# Side-chain swaps in a minibinder against thioredoxin

The target was thioredoxin from Negativicoccus succinicivorans.

Target sequence: MANITEITTAQEFESEVKSEKGAVLVDFWASWCGPCKMITPVVDKLAEEYAGKIKVVKVNVDEGGDLAGQMDVMGVPSLIFFQNGEEVKRIVGNRPDELKAAFAEYAK

Starting binder sequence: NNVRAEKDEKGSVYVTVPVWDRKNGRDKDVSHNAIRRDGRYSVWKHDEGEPFLLKARNVSRERARKVMRRLLSEYLVYSEVEKYVALI

Co-folded model of the target and the binder:
């Protein structure tokens, strides 16, 4: 669905994530990453379910590698929640139950 | 050997080594990826059930070869390791 924004640059990160007053999930992923492929349908479904409450942004680490380095992303998938421009939670790996709980928590 | 190796159009190299998983009594795939961007490489490793973990970020070709050699040597003898490292 059209609730997911794809970015690659620090400038886009600033405008799409850091300047956002509400909750944002940033999903760092790679096309060659099996665990990423496993969690993608969960992320996509949650993005639809929480549309208007949590903004979902995706970064392909092969195209946004400088941004991934800036965010100290050491594994994929890395799912990072921001509130009012501040990181509040980071989930590394295919952890759908933890992801679902985090969406519910930060949609408040 | 049952190692699977490929090099994509961008020069990224993917080496998958089947390894006996004693815990689960079956083979698992261990993936070793040297992802090329702008003449430099990031090296990632994946065991089944774990995230892909970064082993080197934006390093030179020679550094990526060194890291890949170290990782593959865990599973493969020297002559096989060099065969796959040569793809980088």
């Amino acid at each position: 669905m059209a609730n997911i924004t794809e970015i690659t640059t620090a400038q886009e990160f600033e405008s799409e994530v850091k300047s956002e007053k509400g909750a944002v999930l940033v999903d760092f992923w790679a096309s060659w990453c099996g665990p990423c492929k496993m969690i993608t349908p969960v992320v996509d479904k949650l993005a639809e379910e929480y549309a208007g409450k949590i903004k979902v942004v995706k970064v392909n680490v092969d195209e946004g590698g400088d941004l991934a380095g800036q965010m100290d992303v050491m594994g994929v998938p890395s799912l990072i929640f921001f509130q009012n421009g501040e990181e509040v939670k980071r989930i590394v790996g295919n952890r759908p139950d933890e992801l679902k709980a985090a969406f519910a928590e930060y949609a408040k | 050997n049952n190692v699977r190796a490929e090099k994509d159009e961008k020069g990224s190299v993917y080496v998958t080594v089947p390894v006996w998983d004693r815990k689960n009594g079956r083979d698992k795939d261990v993936s070793h990826n040297a992802i090329r961007r702008d003449g430099r490489y990031s090296v990632w490793k994946h065991d089944e059930g774990e995230p892909f973990l970064l082993k080197a970020r934006n390093v030179s070709r020679e550094r990526a070869r060194k890291v890949m050699r170290r990782l593959l040597s865990e599973y493969l003898v020297y002559s096989e390791v060099e065969k796959y490292v040569a793809l980088i």

Nothing was assayed; every structure and every effect on binding was a model's prediction.

## Design 1: p.Phe52Lys and p.Leu54Tyr

For binding to the target, p.Phe52Lys with p.Leu54Tyr was predicted to be highly detrimental relative to the starting binder. Binder Phe52, in a loop, had rested against target Trp32, Cys33, Pro35 and Val76, and binder Leu54, in strand 5, against target Met74. Their backbones had hydrogen-bonded to target Val76 and Met74, respectively. The variant could not be placed reliably. Lysine's charge plausibly suited this nonpolar patch poorly, though tyrosine's bulk may also have mattered. The starting binder remained the current lead.

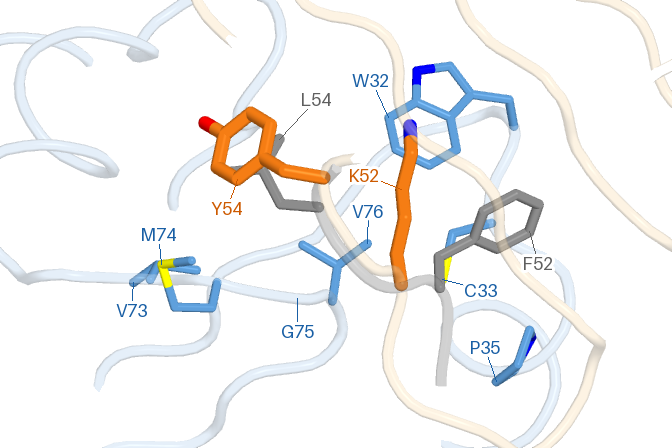
The p.Phe52Lys and p.Leu54Tyr swaps near target Trp32, Pro35, Met74 and Val76, with old side chains gray, new ones orange and target residues blue. These views use one predicted model apiece and draw its polar contacts as dashes; only those that persist from model to model count as bonds in the text.

## Design 2: p.Ile35Arg and p.Pro51Gln

The sequence containing p.Ile35Arg and p.Pro51Gln was modelled as binding much more loosely than the current lead. In binder strand 3, Arg35 kept isoleucine's contact with target Trp32 and added a salt bridge to target Asp62. Binder Glu50 also gained contact and a backbone hydrogen bond with target Asn94. However, Gln51 only grazed target Val92 and Gly93, where the loop's proline had sat snugly. Losing that fit and proline's rigidity may have outweighed the gains. Neither swap was kept.

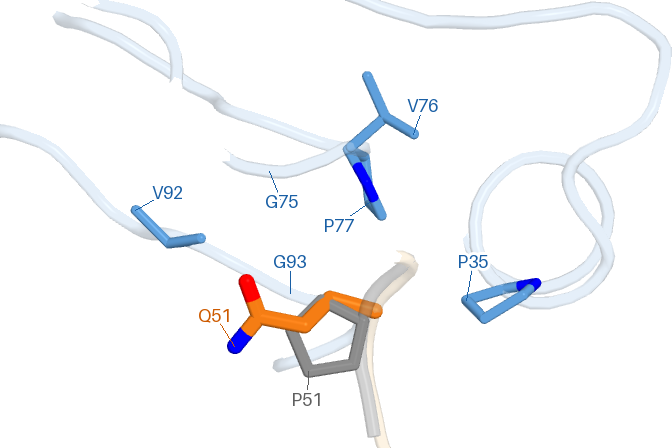
The p.Pro51Gln swap with target Pro35, Val76, Val92 and Gly93.

## Design 3: p.Phe52Trp and p.Arg57Tyr

If p.Phe52Trp and p.Arg57Tyr were made, predicted binding would be severely compromised. Binder Arg57, in strand 5, had lain against target Gly69 and hydrogen-bonded to the backbone of target Val73. Tyrosine lacks that flexible reach, and tryptophan needs more room than Phe52. With no dependable model of the complex, neither explanation could be checked, and the current lead stood.

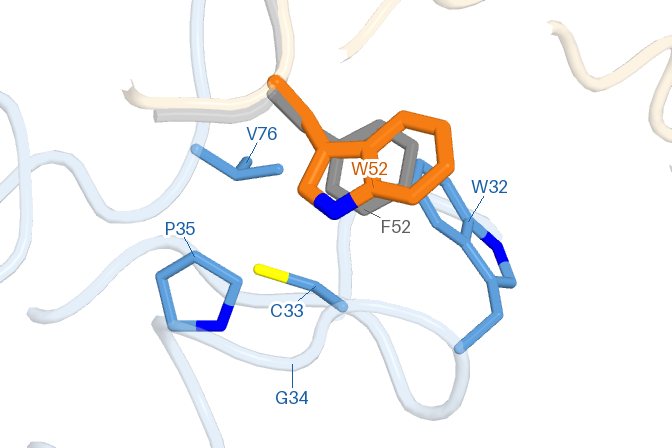
The p.Phe52Trp swap beside target Trp32, Cys33, Pro35 and Val76.

## Design 4: p.Arg37Gln, p.Phe52Tyr and p.Leu54Asn

Together, p.Arg37Gln, p.Phe52Tyr and p.Leu54Asn were expected to lower affinity sharply. Binder Tyr52 preserved phenylalanine's contacts. Position 37, in binder strand 3, moved its hydrogen bond from the backbone of target Glu63 to that of Asp62, and binder Arg57 gained contact with target Ala68. Binder Asn54 still paired with the backbone of target Met74 but lost leucine's nonpolar contact with it, one plausible cost. The design was dropped.

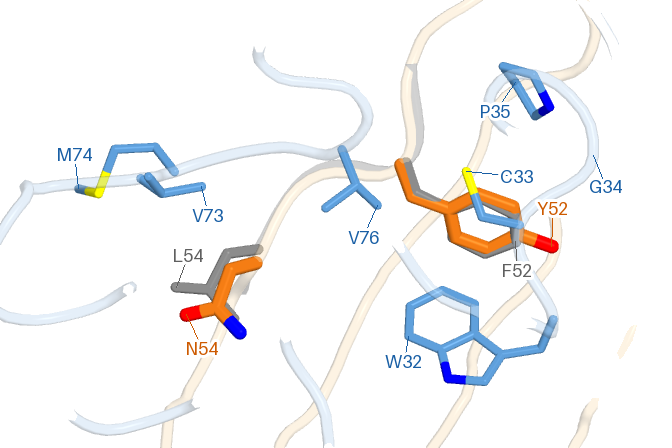
The p.Phe52Tyr and p.Leu54Asn swaps near target Trp32, Pro35, Met74 and Val76.

## Design 5: p.Glu50Trp and p.Arg57Glu

For computed binding, p.Glu50Trp with p.Arg57Glu was strongly detrimental. In the binder loop, Trp50 merely brushed target Pro35, as glutamate had. Binder Glu57 lost the hydrogen bond to target Val73 and only skimmed target Gly65 and Gly69. A carboxylate cannot donate a hydrogen bond to a backbone carbonyl as arginine can, which probably contributed. Both swaps were discarded.

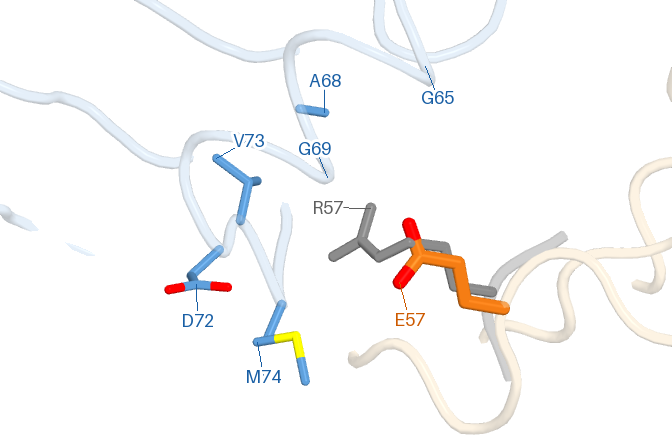
The p.Arg57Glu swap with target Gly65, Gly69, Asp72 and Val73.

## Design 6: p.Phe52Met and p.Leu53Met

The sequence containing p.Phe52Met and p.Leu53Met was predicted to bind far less tightly. Binder Met52 reached the same target residues as phenylalanine, and Met53, in strand 5, settled against target Met74 and Gly75, which leucine had hardly reached. The contacts did not explain the decline, although a flexible chain may replace a flat, rigid ring poorly. The current lead was unchanged.

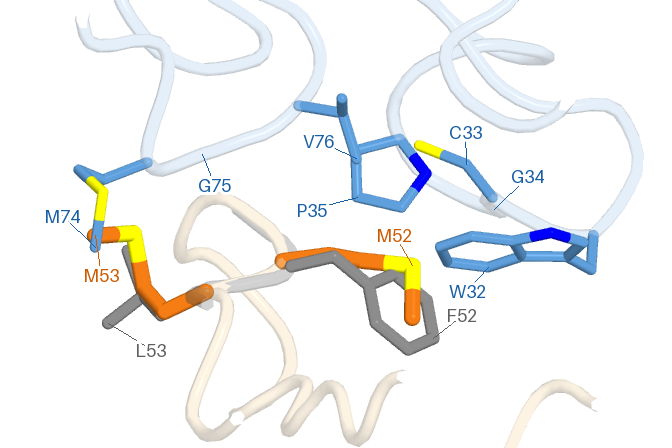
The p.Phe52Met and p.Leu53Met swaps beside target Trp32, Pro35, Met74 and Gly75.

## Design 7: p.Arg37Leu and p.Pro51Ala

With p.Arg37Leu and p.Pro51Ala in place, binding would probably be badly compromised, according to the model. Leucine's side chain could not supply the hydrogen bond from binder Arg37 to target Glu63. Alanine offered target Val92 and Gly93 less surface than proline and may have loosened the loop. The binder's position was too uncertain to tell these effects apart, and neither swap went forward.

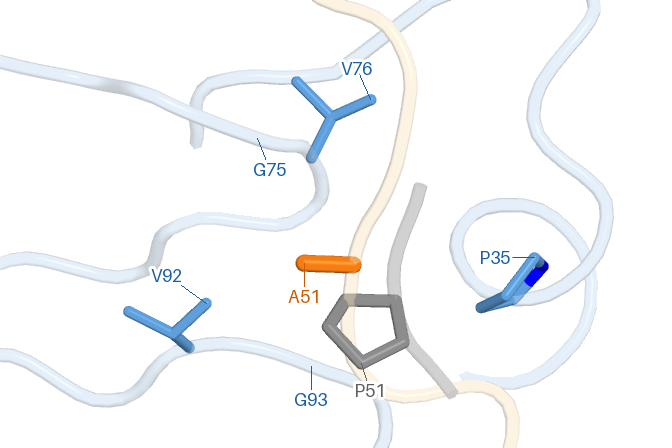
The p.Pro51Ala swap near target Gly75, Val76, Val92 and Gly93.

## Design 8: p.Phe52His, p.Leu53Met and p.Arg57Asp

The swaps p.Phe52His, p.Leu53Met and p.Arg57Asp were expected to reduce affinity greatly. No trustworthy binding arrangement emerged. Histidine brought a more polar ring to the binder position facing the nonpolar patch around target Trp32, while the short, acidic aspartate was unlikely to reproduce arginine's bond to target Val73. These remained inferences, and the design was set aside.

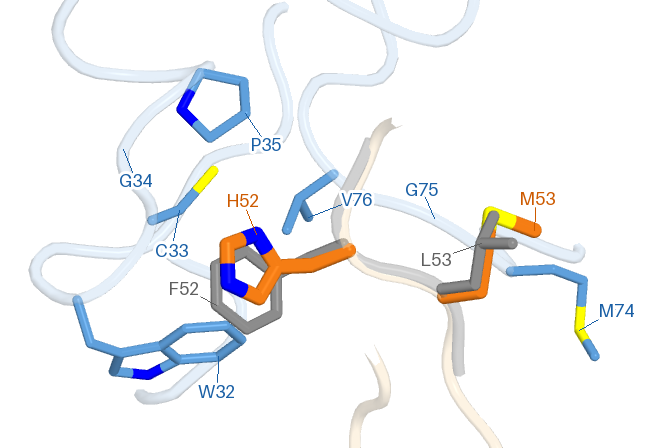
The p.Phe52His and p.Leu53Met swaps with target Trp32, Pro35, Met74 and Val76.

## Design 9: p.Asp47Glu, p.Arg63Lys and p.Leu72Met

For binding to the target, p.Asp47Glu, p.Arg63Lys and p.Leu72Met were together predicted to be beneficial. Binder position 47 lay in strand 4, and positions 63 and 72 in helix 1. None touched the target consistently before or after, so their contacts did not explain the gain. These conservative swaps may have acted through the binder's own fold.

All three were carried forward in the new current lead. In its model, binder Arg37 formed a salt bridge with target Asp62, and binder Trp44 reached target Val61 as well as Trp32, Gly75 and Val76.

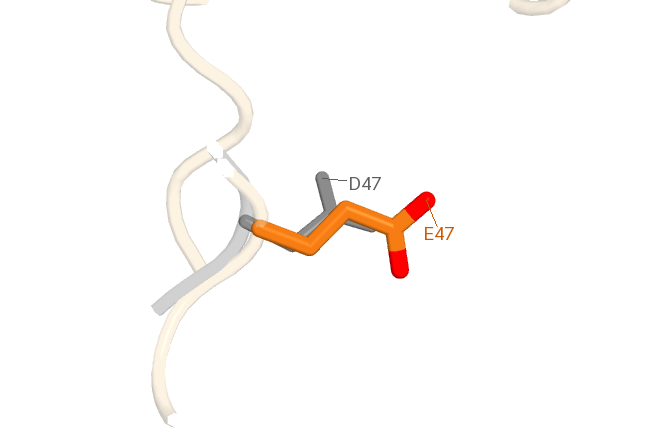
The p.Asp47Glu swap, with no target residue near enough to be drawn.

## Design 10: p.Phe52Val and p.Arg57Leu

The sequence containing p.Phe52Val and p.Arg57Leu bound much more loosely in the prediction than the current lead. Binder Val52 kept phenylalanine's partners, though with a smaller side chain. Binder Leu57 met target Gly65 instead of Gly69 and lost the bond to target Val73. Binder Arg37 gained contact with target Glu63 and a hydrogen bond to the Asp62 backbone, apparently without compensating. The swaps were not retained.

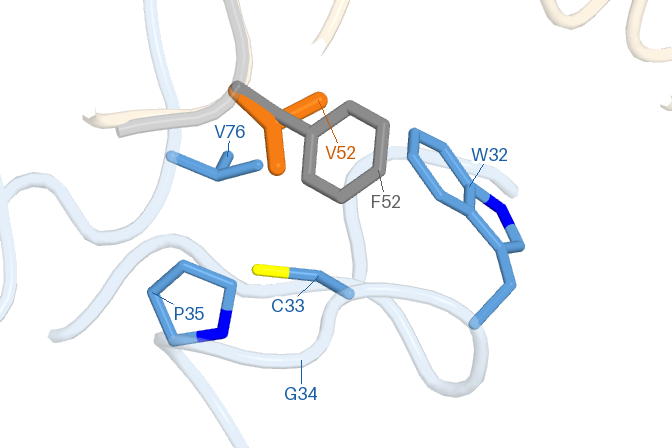
The p.Phe52Val swap beside target Trp32, Cys33, Pro35 and Val76.

## Design 11: p.Tyr14Val, p.Pro51Ile and p.Phe52Tyr

If p.Tyr14Val, p.Pro51Ile and p.Phe52Tyr were made, modelled binding would suffer heavily. In binder strand 2, Val14 lost tyrosine's contact with target Trp32. Binder Ile51 kept target Val92 but traded Gly93 for Gly75, and Tyr52 held its backbone bond to target Val76 while no longer nestling against it. Binder Glu50 gained hydrogen bonds to target Asn94, but the thinner nonpolar contact may have mattered more. The current lead stayed.

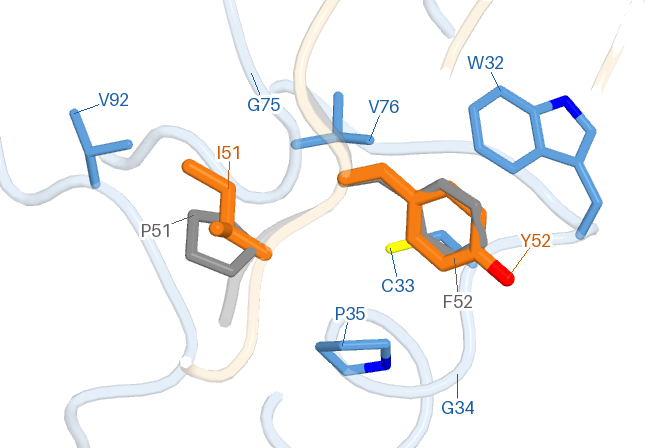
The p.Phe52Tyr and p.Pro51Ile swaps near target Trp32, Pro35, Gly75 and Val92.

## Design 12: p.Phe52Trp and p.Arg57Ser

In the binder, p.Phe52Trp with p.Arg57Ser was expected to lower affinity substantially. Trp52 retained all of phenylalanine's contacts here, so the site could accommodate the larger ring. Binder Ser57 made no lasting contact, losing both target Gly69 and Val73, while binder Arg37 gained contact with target Glu63. The shortened side chain at 57 was the more visible problem, although it was not tested alone. The pair was dropped.

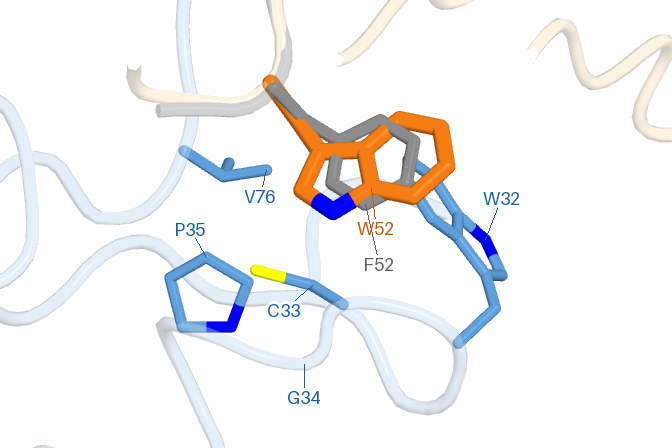
The p.Phe52Trp swap with target Trp32, Gly34, Pro35 and Val76.

## Design 13: p.Arg37Lys, p.Trp44Leu and p.Phe52Trp

For predicted binding, p.Arg37Lys, p.Trp44Leu and p.Phe52Trp were jointly very detrimental. Binder Trp44, in strand 4, had spanned target Trp32, Val61, Gly75 and Val76, a surface leucine was probably too small to cover. Lysine kept the charge that had paired with target Asp62, but not arginine's geometry. The complex could not be modelled with confidence, and none of the swaps was kept.

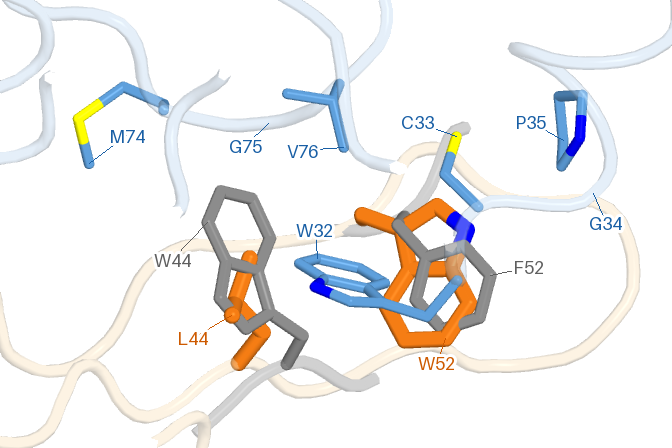
The p.Phe52Trp and p.Trp44Leu swaps beside target Trp32, Pro35, Gly75 and Val76.

## Design 14: p.Asn33Ile, p.Leu53Phe and p.Arg57Phe

The sequence containing p.Asn33Ile, p.Leu53Phe and p.Arg57Phe was computed to bind far more weakly. In binder strand 3, Ile33 firmed up asparagine's faint contact with target Trp32, and Arg37 added a bond to the target Asp62 backbone. Binder Phe53 stayed as peripheral as leucine. Binder Phe57 lay against target Gly65, giving up Gly69 and the Val73 bond, which again suggested that nonpolar bulk could not replace arginine. The current lead held.

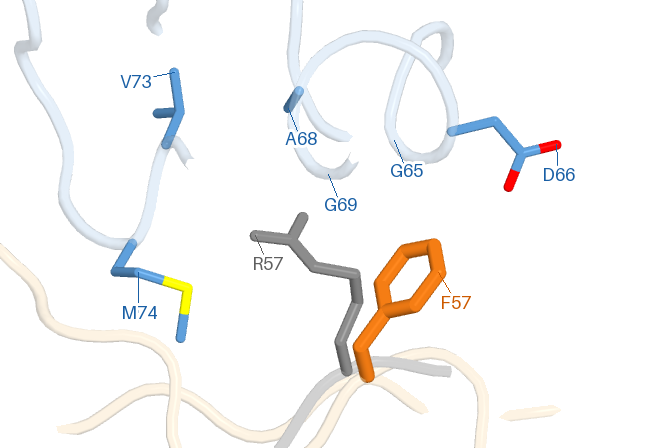
The p.Arg57Phe swap near target Gly65, Ala68, Gly69 and Val73.

## Design 15: p.Tyr14Arg, p.Phe52Gln and p.Leu53Tyr

If p.Tyr14Arg, p.Phe52Gln and p.Leu53Tyr were introduced, binding would be expected to deteriorate greatly. Binder Tyr14 and Phe52 had both set aromatic rings against target Trp32, whereas Leu53 had only skirted target Met74 and Gly75. Replacing both rings with flexible polar chains plausibly undermined that patch, but no reliable placement was available to confirm it. The design was discarded.

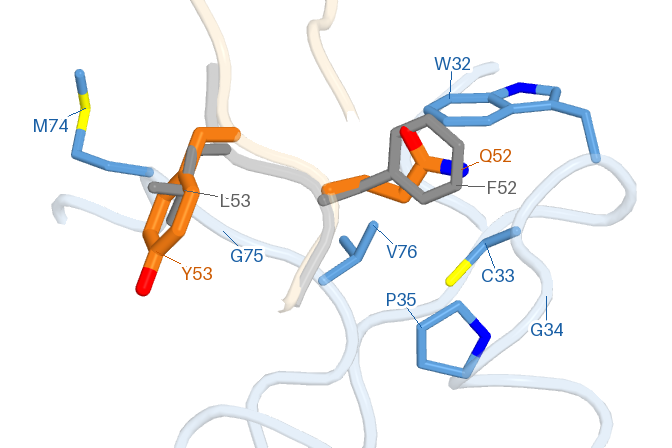
The p.Phe52Gln and p.Leu53Tyr swaps with target Trp32, Pro35, Met74 and Val76.

## Design 16: p.Pro51Glu, p.Leu53Asp and p.Leu54Tyr

The combination of p.Pro51Glu, p.Leu53Asp and p.Leu54Tyr was expected to cut affinity steeply. It put two carboxylates where the binder had faced the uncharged target residues Val92, Gly93, Met74 and Gly75, and enlarged the side chain resting on Met74. Shielding those charges from water could have been costly, though the binding geometry was left unresolved. Nothing was carried forward.

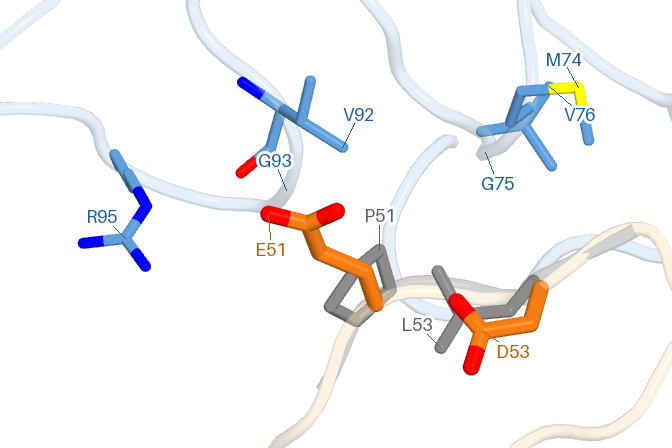
The p.Pro51Glu and p.Leu53Asp swaps, overlaid on the earlier design's pose, near target Met74, Gly75, Val92 and Arg95.

## Design 17: p.Ile35Val and p.His46Gln

For binding to the target, p.Ile35Val with p.His46Gln was modelled as beneficial. Binder Val35 still touched target Trp32, and Gln46, in strand 4, rested on target Pro35 as histidine had. Valine preserved a branched, nonpolar side chain well suited to a strand, and glutamine kept a polar one of similar reach. The unchanged contacts did not reveal why the pair helped or which swap mattered. Both joined the current lead.

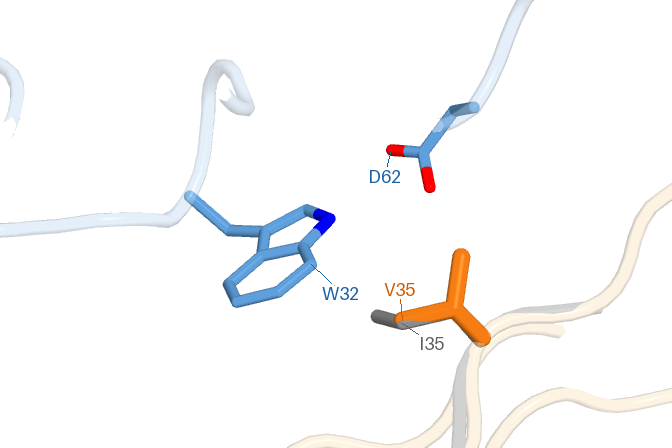
The p.Ile35Val swap beside target Trp32 and Asp62.

## Design 18: p.Tyr14Trp and p.Glu50Trp

The sequence containing p.Tyr14Trp and p.Glu50Trp was predicted to bind much less tightly than the current lead. Binder Trp14 maintained contact with target Trp32, and Trp50 came only as close to target Pro35 as a glancing touch, like glutamate. Binder Arg37 gained a bond to the target Asp62 backbone, but binder Gln46 lost its contact with Pro35. The larger rings found no new partners and may have disturbed their neighbors. Neither was adopted.

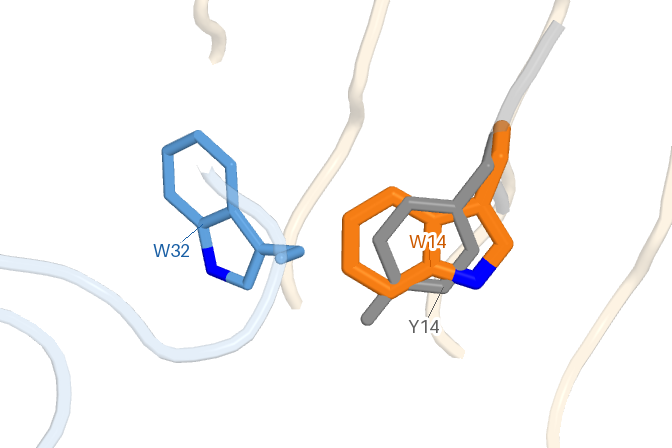
The p.Tyr14Trp swap next to target Trp32.

## Design 19: p.Trp44His and p.Pro51Trp

If p.Trp44His and p.Pro51Trp were made, computed binding would be seriously compromised. Histidine offered a smaller, more polar ring to the target surface from Trp32 to Val76, while tryptophan put a bulky group where proline had fitted against target Val92 and Gly93. Either could have been responsible, as the model found no convincing placement. The current lead was retained.

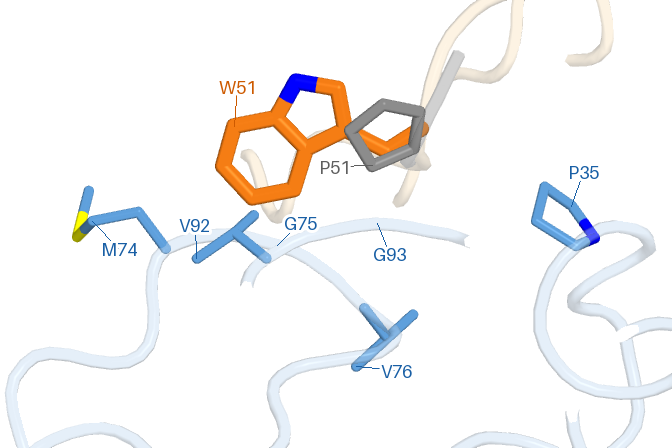
The p.Pro51Trp swap near target Pro35, Gly75, Val92 and Gly93.

## The resulting binder

The best overall was design 17, carrying p.Ile35Val, p.His46Gln, p.Asp47Glu, p.Arg63Lys and p.Leu72Met. It was predicted to bind far better than the starting binder, with a confidently modelled interface.

Final binder sequence: NNVRAEKDEKGSVYVTVPVWDRKNGRDKDVSHNAVRRDGRYSVWKQEEGEPFLLKARNVSREKARKVMRRLMSEYLVYSEVEKYVALI

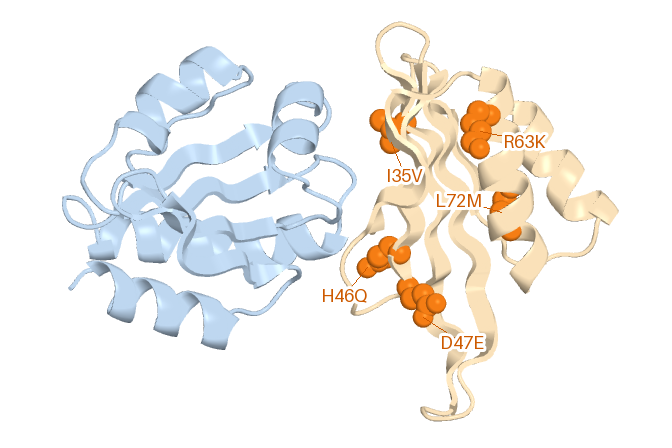
The whole final complex, with the target pale blue, the binder pale orange and side chains that differ from the start shown as orange spheres.

## What the predictions favored for this target

The predictions favored a largely nonpolar center around target Trp32, Pro35 and Val76. Binder Trp44 and Phe52 covered it with aromatic rings, supported by Tyr14 and the small, branched Val35 at target Trp32, and by Gln46 at target Pro35. Compact, rigid Pro51 fitted against target Val92 and Gly93. The backbones of binder Phe52 and Leu54 paired with target Val76 and Met74, and leucine added nonpolar contact with Met74.

At the edges, the predictions favored long, positively charged hydrogen-bond donors: binder Arg37 for target Asp62, and binder Arg57 for target Gly69 and the Val73 backbone.

Every design that altered binder position 14, 37, 44, 51, 52, 54 or 57 fared far worse in prediction, although swaps always came in groups and no single one was isolated. The results argued against polar or charged groups in the center, shrinking the aromatic residues, adding tryptophan bulk, and giving up either arginine. New contacts did not by themselves signal improvement. The predicted gains came from modest swaps that left the central contacts in place.